Our target is a PEGA domain-containing protein from Sphaerotilaceae.

Here is the target sequence: MRIAVSPWGNVEVNGTSVGTTPPLNELTLPEGRHQIVIRNADFPPYSATISVAPGQPVNLKHKFGS

And here is the minibinder we start from: SNANRAVQAIMGGDANLVKKELAKLSRREAEIVLSALETAHDGMPSPRRKAIMAEKVRLMSEYIKTRDEKIIDKIAELARELQRA

Every structure and binding outcome that follows is a computational prediction, not a measurement.

## Step 1: P45V and R49Y

We begin with two binder mutations, P45V in a loop and R49Y in helix 4. We can't say what the old residues touch, because the starting design has no reliable placement on the target.

Adding this pair should make binding weaker. The variant can't be placed reliably either, so there are no contacts to explain why. The starting design remains our baseline, the best design so far.

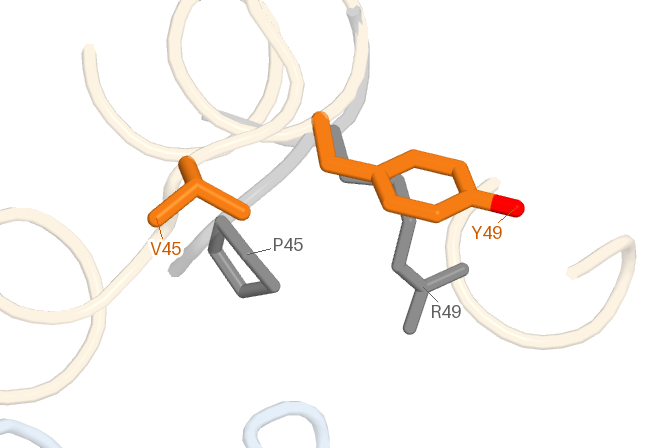
Binder mutations R49Y and P45V, with the old binder laid onto the new pose, old side chains in gray and new ones in orange; target residues, blue in close-ups, are too distant to appear here. Only one of the repeated predictions is pictured each time, with dashes for its possible hydrogen bonds; a bond that most other predictions lack is treated as absent in the text.

## Step 2: P45R

Now we change only the loop proline, whose partners are still unknown, to arginine. The P45R variant should bind the target less tightly than the baseline. Its placement stays uncertain, so the cause is unclear, and we keep the starting design.

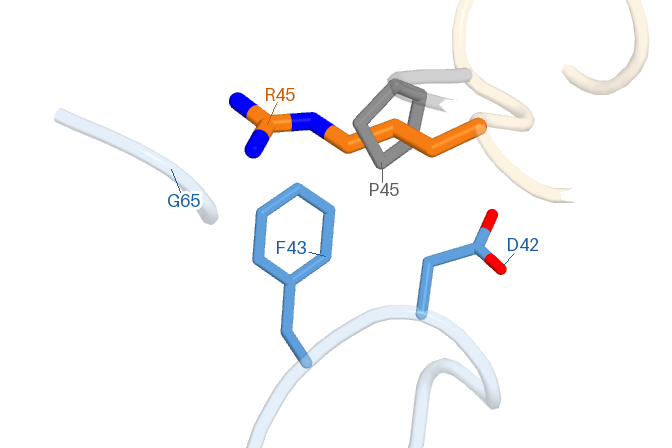
Binder mutation P45R, with target residues D42, F43 and G65.

## Step 3: K20R, A40I and P45R

Next, P45R comes with K20R in helix 2 and A40I in helix 3. Again, we have no dependable contacts for the old residues.

Predicted engagement of the target intensifies greatly, and all three mutations enter the baseline. We now have an interface to look at. The binder's I40 rests against target W8 and P22. Its R45 lies along target D42 and F43, with a backbone hydrogen bond to D42, while R20 finds no lasting partner.

A40I is a plausible driver, since isoleucine offers the tryptophan and proline rings more nonpolar surface than alanine does, and P45R alone fares poorly. But no variant isolates it, so the credit goes to the combination.

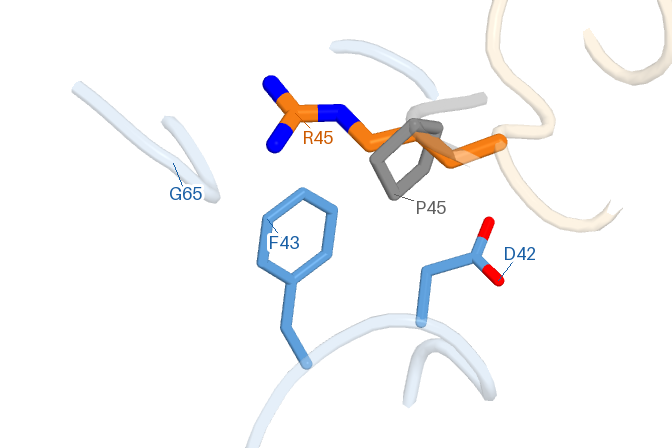
Binder mutation P45R in the triple variant, with target D42, F43 and G65.

## Step 4: R45Q

What about replacing that arginine, beside target D42 and F43, with neutral glutamine? The R45Q variant is predicted to bind about as tightly as the baseline, and we keep arginine.

Glutamine loses F43 but retains the contact and backbone hydrogen bond with D42. Elsewhere, binder N4 gains a hydrogen bond to the backbone of target L24. A positive charge at position 45 seems dispensable, even next to an aspartate.

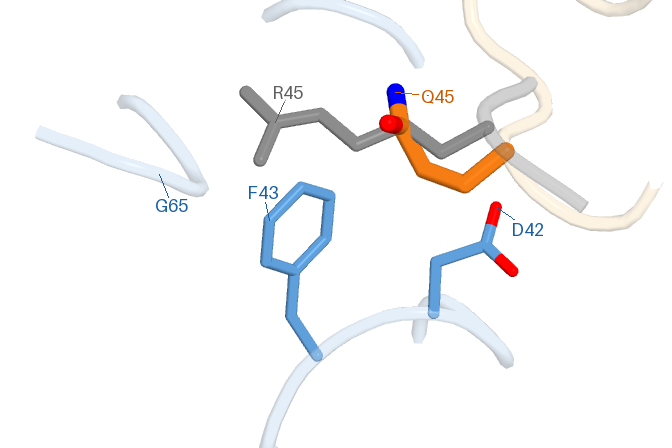
Binder mutation R45Q, with target D42, F43 and G65.

## Step 5: I32Y

In helix 3, binder I32 leans on target P23, and here it becomes tyrosine. Adding I32Y should make binding about the same, so the baseline stands.

Tyrosine still meets P23, which suggests that either side chain can cover the proline ring. Binder M44 also picks up target W8, and binder S46 gains a backbone hydrogen bond to target D42, without evident benefit.

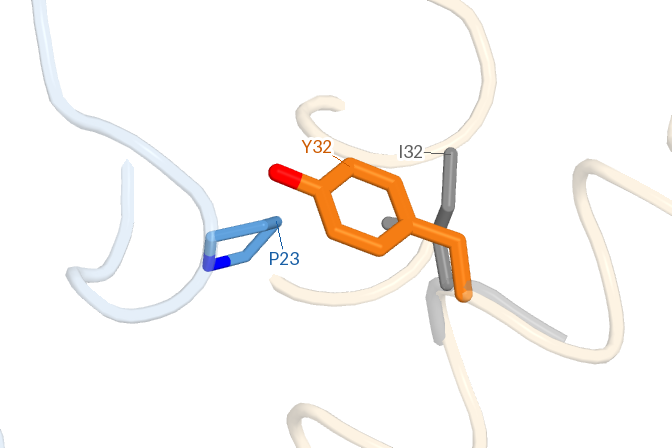
Binder mutation I32Y, with target P23.

## Step 6: I32K, G43A and R45Y

This step combines I32K, G43A and R45Y. In the baseline, I32 touches target P23, G43 just grazes target P7, W8 and D42, and R45 sits against target D42 and F43.

The variant should bind less tightly than the baseline. Y45 preserves arginine's contacts, A43 settles against target P7, and binder M44 reaches target W8. However, K32 has no stable contact, and binder A36 also loses target P23. Uncovering that proline may be the cost, though we can't separate the three mutations.

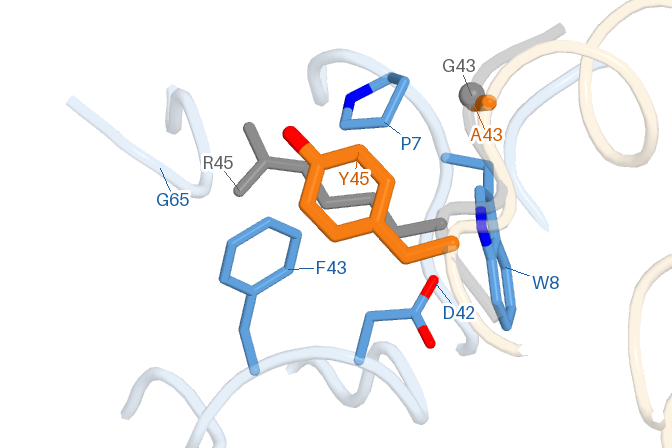
Binder mutations R45Y and G43A, with target P7, W8, D42, F43 and G65.

## Step 7: I40M and R45I

Here I40M changes the residue against target W8 and P22, and R45I changes the one against target D42 and F43.

Modelled engagement wanes sharply, and the binder no longer has a dependable position. Flexible methionine may fit the rings less snugly, or isoleucine, which branches close to the backbone, may strain the loop. Either or both could be responsible.

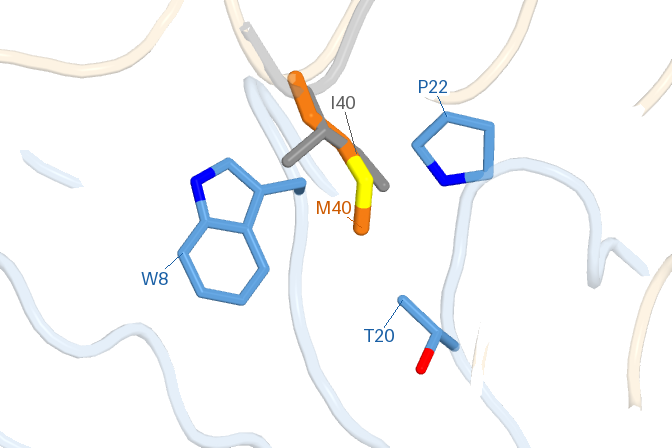
Binder mutation I40M, with target W8, T20 and P22.

## Step 8: V7I, I40L and R49W

Now we try V7I, I40L and R49W. Binder V7, in helix 1, touches target T20 and P23, and I40 covers target W8 and P22. Binder R49 contacts target A41 and forms a salt bridge with target D42.

This variant, by prediction, binds far less tightly than the baseline, and its placement becomes uncertain. Tryptophan cannot make that salt bridge, and even the two conservative swaps alter shapes at the interface. Any of these might contribute.

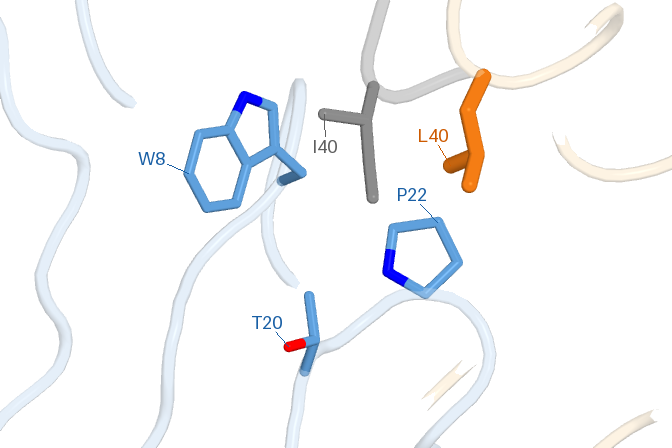
Binder mutation I40L, with target W8, T20 and P22.

## Step 9: N4M and M11T

Both N4M and M11T lie in helix 1, where N4 touches target L24 and M11 spans target W8 and T20.

Adding them should make binding much weaker, and no trustworthy arrangement of the complex emerges. Threonine may be too short to cover W8, and methionine lacks asparagine's hydrogen-bonding amide, but neither change is tested alone.

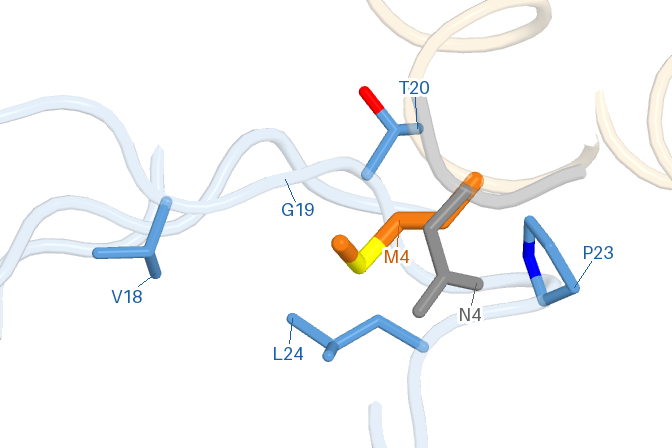
Binder mutation N4M, with target V18, G19, T20, P23 and L24.

## Step 10: Q8H and E29D

We turn to Q8H in helix 1 and E29D in helix 3. Binder Q8 faces a target strand, touching G19 and hydrogen bonding to S17, including its backbone. Binder E29 has no consistent target contact.

Computed engagement intensifies, and both mutations join the baseline. H8 keeps a hydrogen bond to S17, though not the one to its backbone, and lies across S17, V18 and G19. Binder N4 gains a hydrogen bond to the backbone of target L24, while D29 stays out of contact. Histidine's flat, polar ring may suit this strand by covering it and bonding to it at once, although E29D could share the credit.

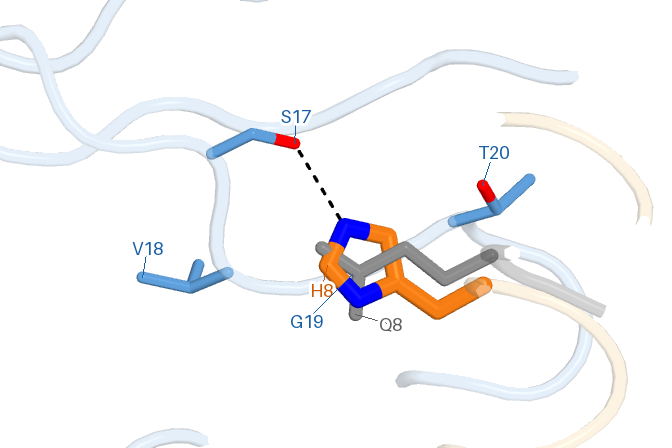
Binder mutation Q8H, with target S17, V18, G19 and T20.

## Step 11: K56I

K56I replaces a helix 4 lysine that makes no regular contact with the target. Engagement by this variant is predicted to intensify, so we carry K56I forward.

The isoleucine has no such contact either, so the interface doesn't explain the gain. It might help the binder's own helices fit together, but that is conjecture.

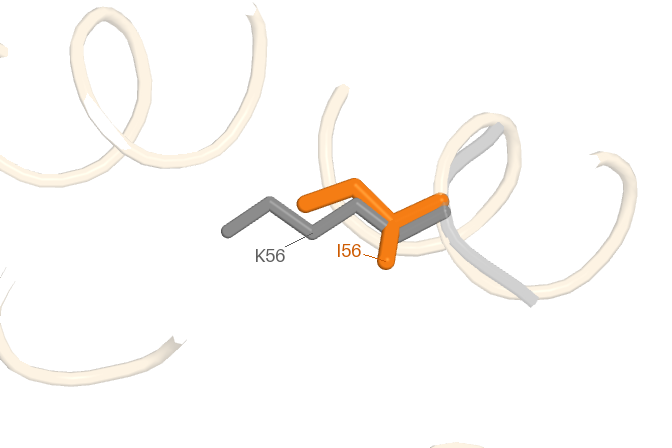
Binder mutation K56I, with no target residue near enough to draw.

## Step 12: A36I

Binder A36, in helix 3, sits against target P22 and P23, and A36I enlarges it. We expect this variant to bind far less tightly than the baseline.

The binder can no longer be placed with confidence. Probably alanine already fills the room beside the two rigid proline rings, and a branched side chain holds the helix away.

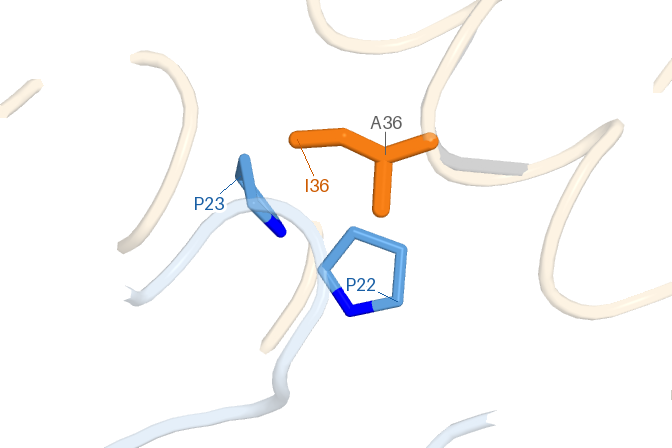
The binder's A36I variant laid onto the earlier design's pose, with target P22 and P23.

## Step 13: H8N

H8N replaces the histidine that covers target S17, V18 and G19 and hydrogen bonds to S17. Adding it should make binding much weaker.

Asparagine forms hydrogen bonds to target N10, S17 and T20, yet it nestles only against G19, and binder N4 loses its bond to target L24. New hydrogen bonds apparently don't replace the ring's coverage, perhaps because polar groups must give up water to form them.

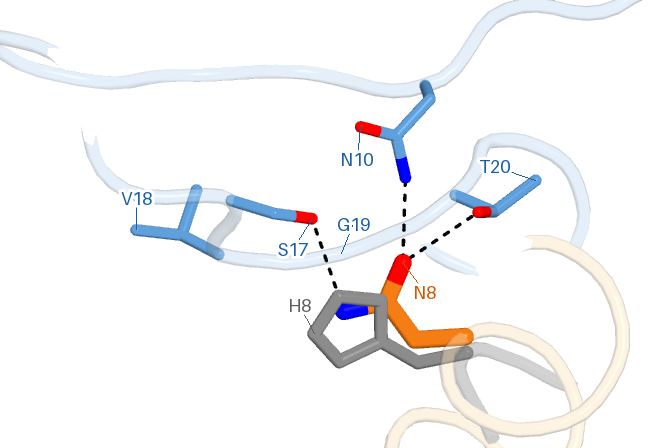
Binder mutation H8N, with target N10, S17, V18, G19 and T20.

## Step 14: H8L, A36S and L78A

Next come H8L, A36S and L78A. H8 lies along target S17 through G19, A36 meets target P22 and P23, and L78, in helix 5, has no settled target partner.

This variant should bind less tightly than the baseline. The small S36 still touches both prolines, and A78 remains off the interface. L8 retains only G19, and the bond from binder N4 to target L24 disappears. Leucine's inability to hydrogen bond with S17 is a plausible cause, though the other mutations may matter.

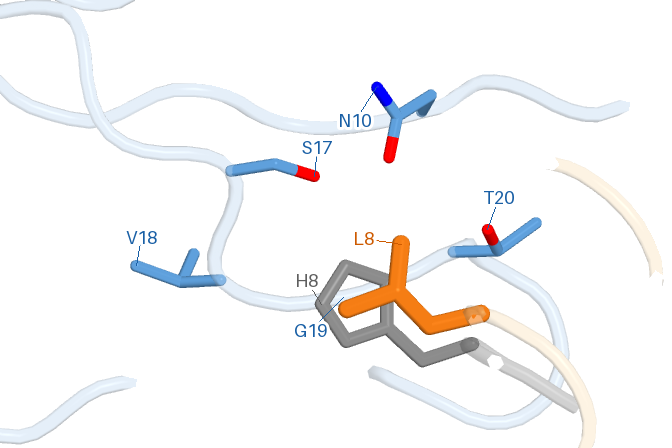
Binder mutation H8L, with target N10, S17, V18, G19 and T20.

## Step 15: V7A and I40V

V7A and I40V shorten two nonpolar side chains, the first touching target T20 and P23, the second target W8 and P22.

Predicted engagement wanes. A7 keeps P23 but loses T20, and V40 keeps W8 but loses P22. Each longer side chain bridges neighboring target residues, and losing one or both bridges likely explains the decline.

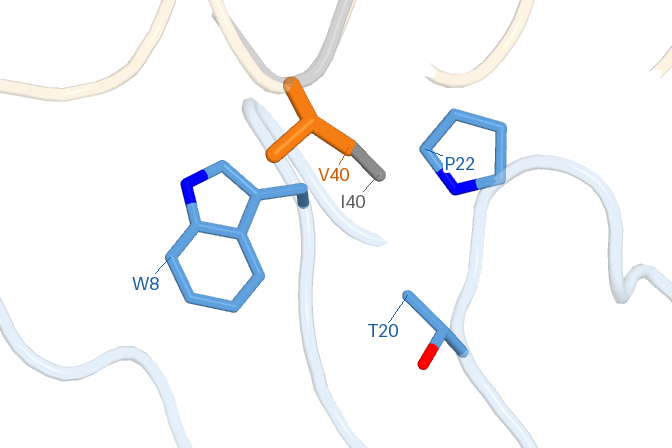
Binder mutation I40V, with target W8, T20 and P22.

## Step 16: S35E and M60L

S35E in helix 3 and M60L in helix 4 change residues without persistent target contacts. In the prediction, this variant binds less tightly than the baseline.

Neither new residue engages the target, but binder N4 loses its bond to target L24, and binder H8 loses target V18. That hints at an indirect shift of helix 1, whose cause we can't see.

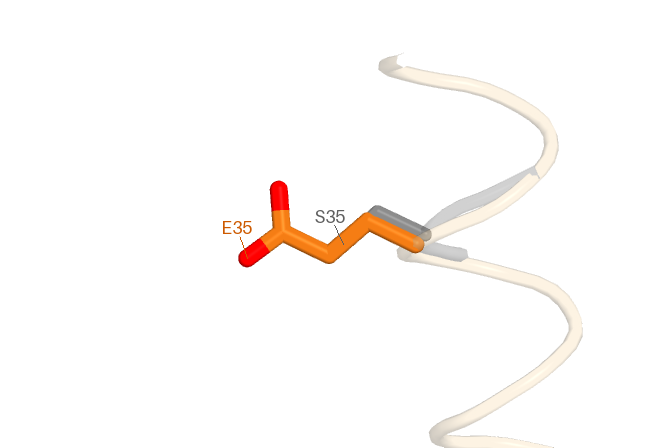
Binder mutation S35E, with no target residue near enough to draw.

## Step 17: R45L

Back in the loop, R45L replaces the arginine that touches target D42 and F43 and has a backbone hydrogen bond to D42. Adding R45L should make binding weaker.

Leucine keeps all those contacts, so they don't explain the result. Since glutamine is tolerated in an earlier baseline, this spot beside an aspartate may prefer a polar side chain, charged or not.

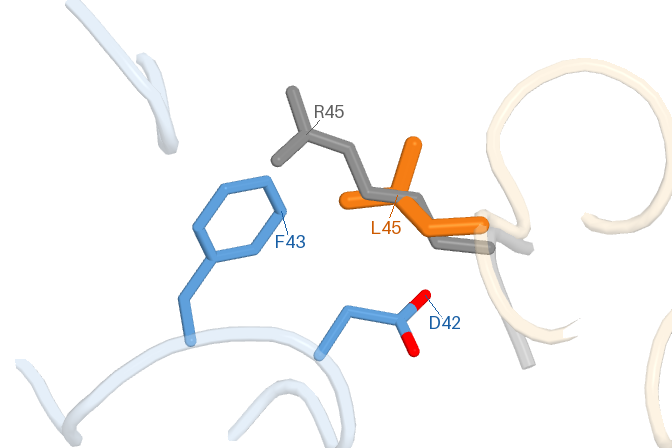
Binder mutation R45L, with target D42 and F43.

## Step 18: H8F, I40M and D42E

Here we combine H8F, I40M and D42E. H8 covers target S17 through G19, I40 meets target W8 and P22, and the binder's own D42, in helix 3, has no sustained target contact.

The variant should bind far less tightly than the baseline. F8 touches S17 and G19 but loses V18 and the hydrogen bond to S17. M40 keeps W8 and P22 and adds target T20, binder M44 reaches W8, and E42 stays unengaged. A ring without polar atoms may be inadequate at position 8, though I40M, also present in step 7, is a suspect too.

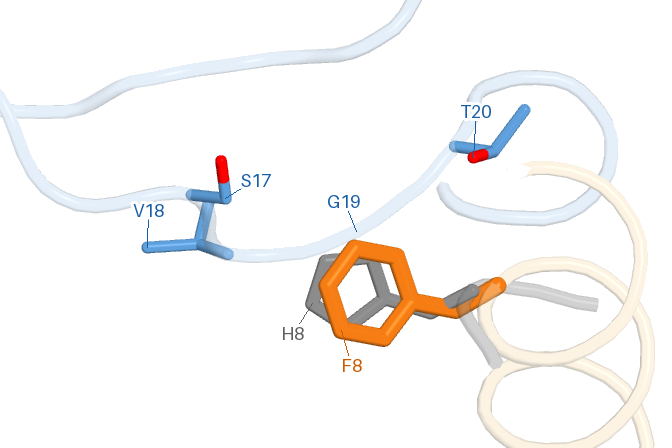
Binder mutation H8F, with target S17, V18, G19 and T20.

## What this target wants

The best design overall comes from step 11. It carries Q8H, K20R, E29D, A40I, P45R and K56I, has a confidently modelled interface, and is predicted to bind far more tightly than the start.

Here is its sequence: SNANRAVHAIMGGDANLVKRELAKLSRRDAEIVLSALETIHDGMRSPRRKAIMAEIVRLMSEYIKTRDEKIIDKIAELARELQRA

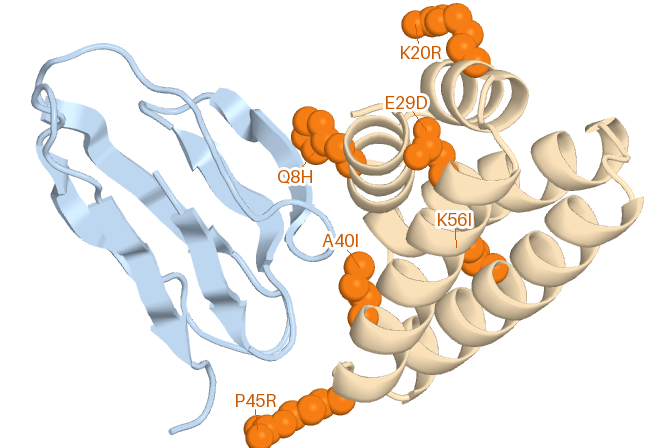
The final complex, with the target in pale blue, the binder in pale orange and side chains that differ from the start as orange spheres.

The predictions favor closely fitted nonpolar side chains over target W8, T20, P22 and P23. Binder V7, M11, I32, A36 and I40 supply these, with T39 also touching P22. Position 36 should stay small, while position 32 accepts tyrosine as well as isoleucine. Isoleucine looks best at 40, although its alternatives appear only alongside other mutations.

Along target S17 through G19, the predictions favor histidine at binder position 8, offering both a ring and a hydrogen bond, with binder N4 bonding to the backbone of target L24. At the target's A41 through F43 loop, they favor a long polar residue at binder position 45, arginine or glutamine, with binder R49 resting against A41. Away from the interface, they prefer isoleucine to lysine at 56.

They argue against bulk at 36, asparagine at 8 and leucine at 45. Less certainly, they also disfavor purely nonpolar residues at 8, lysine at 32, and shorter side chains at 7, 11 and 40.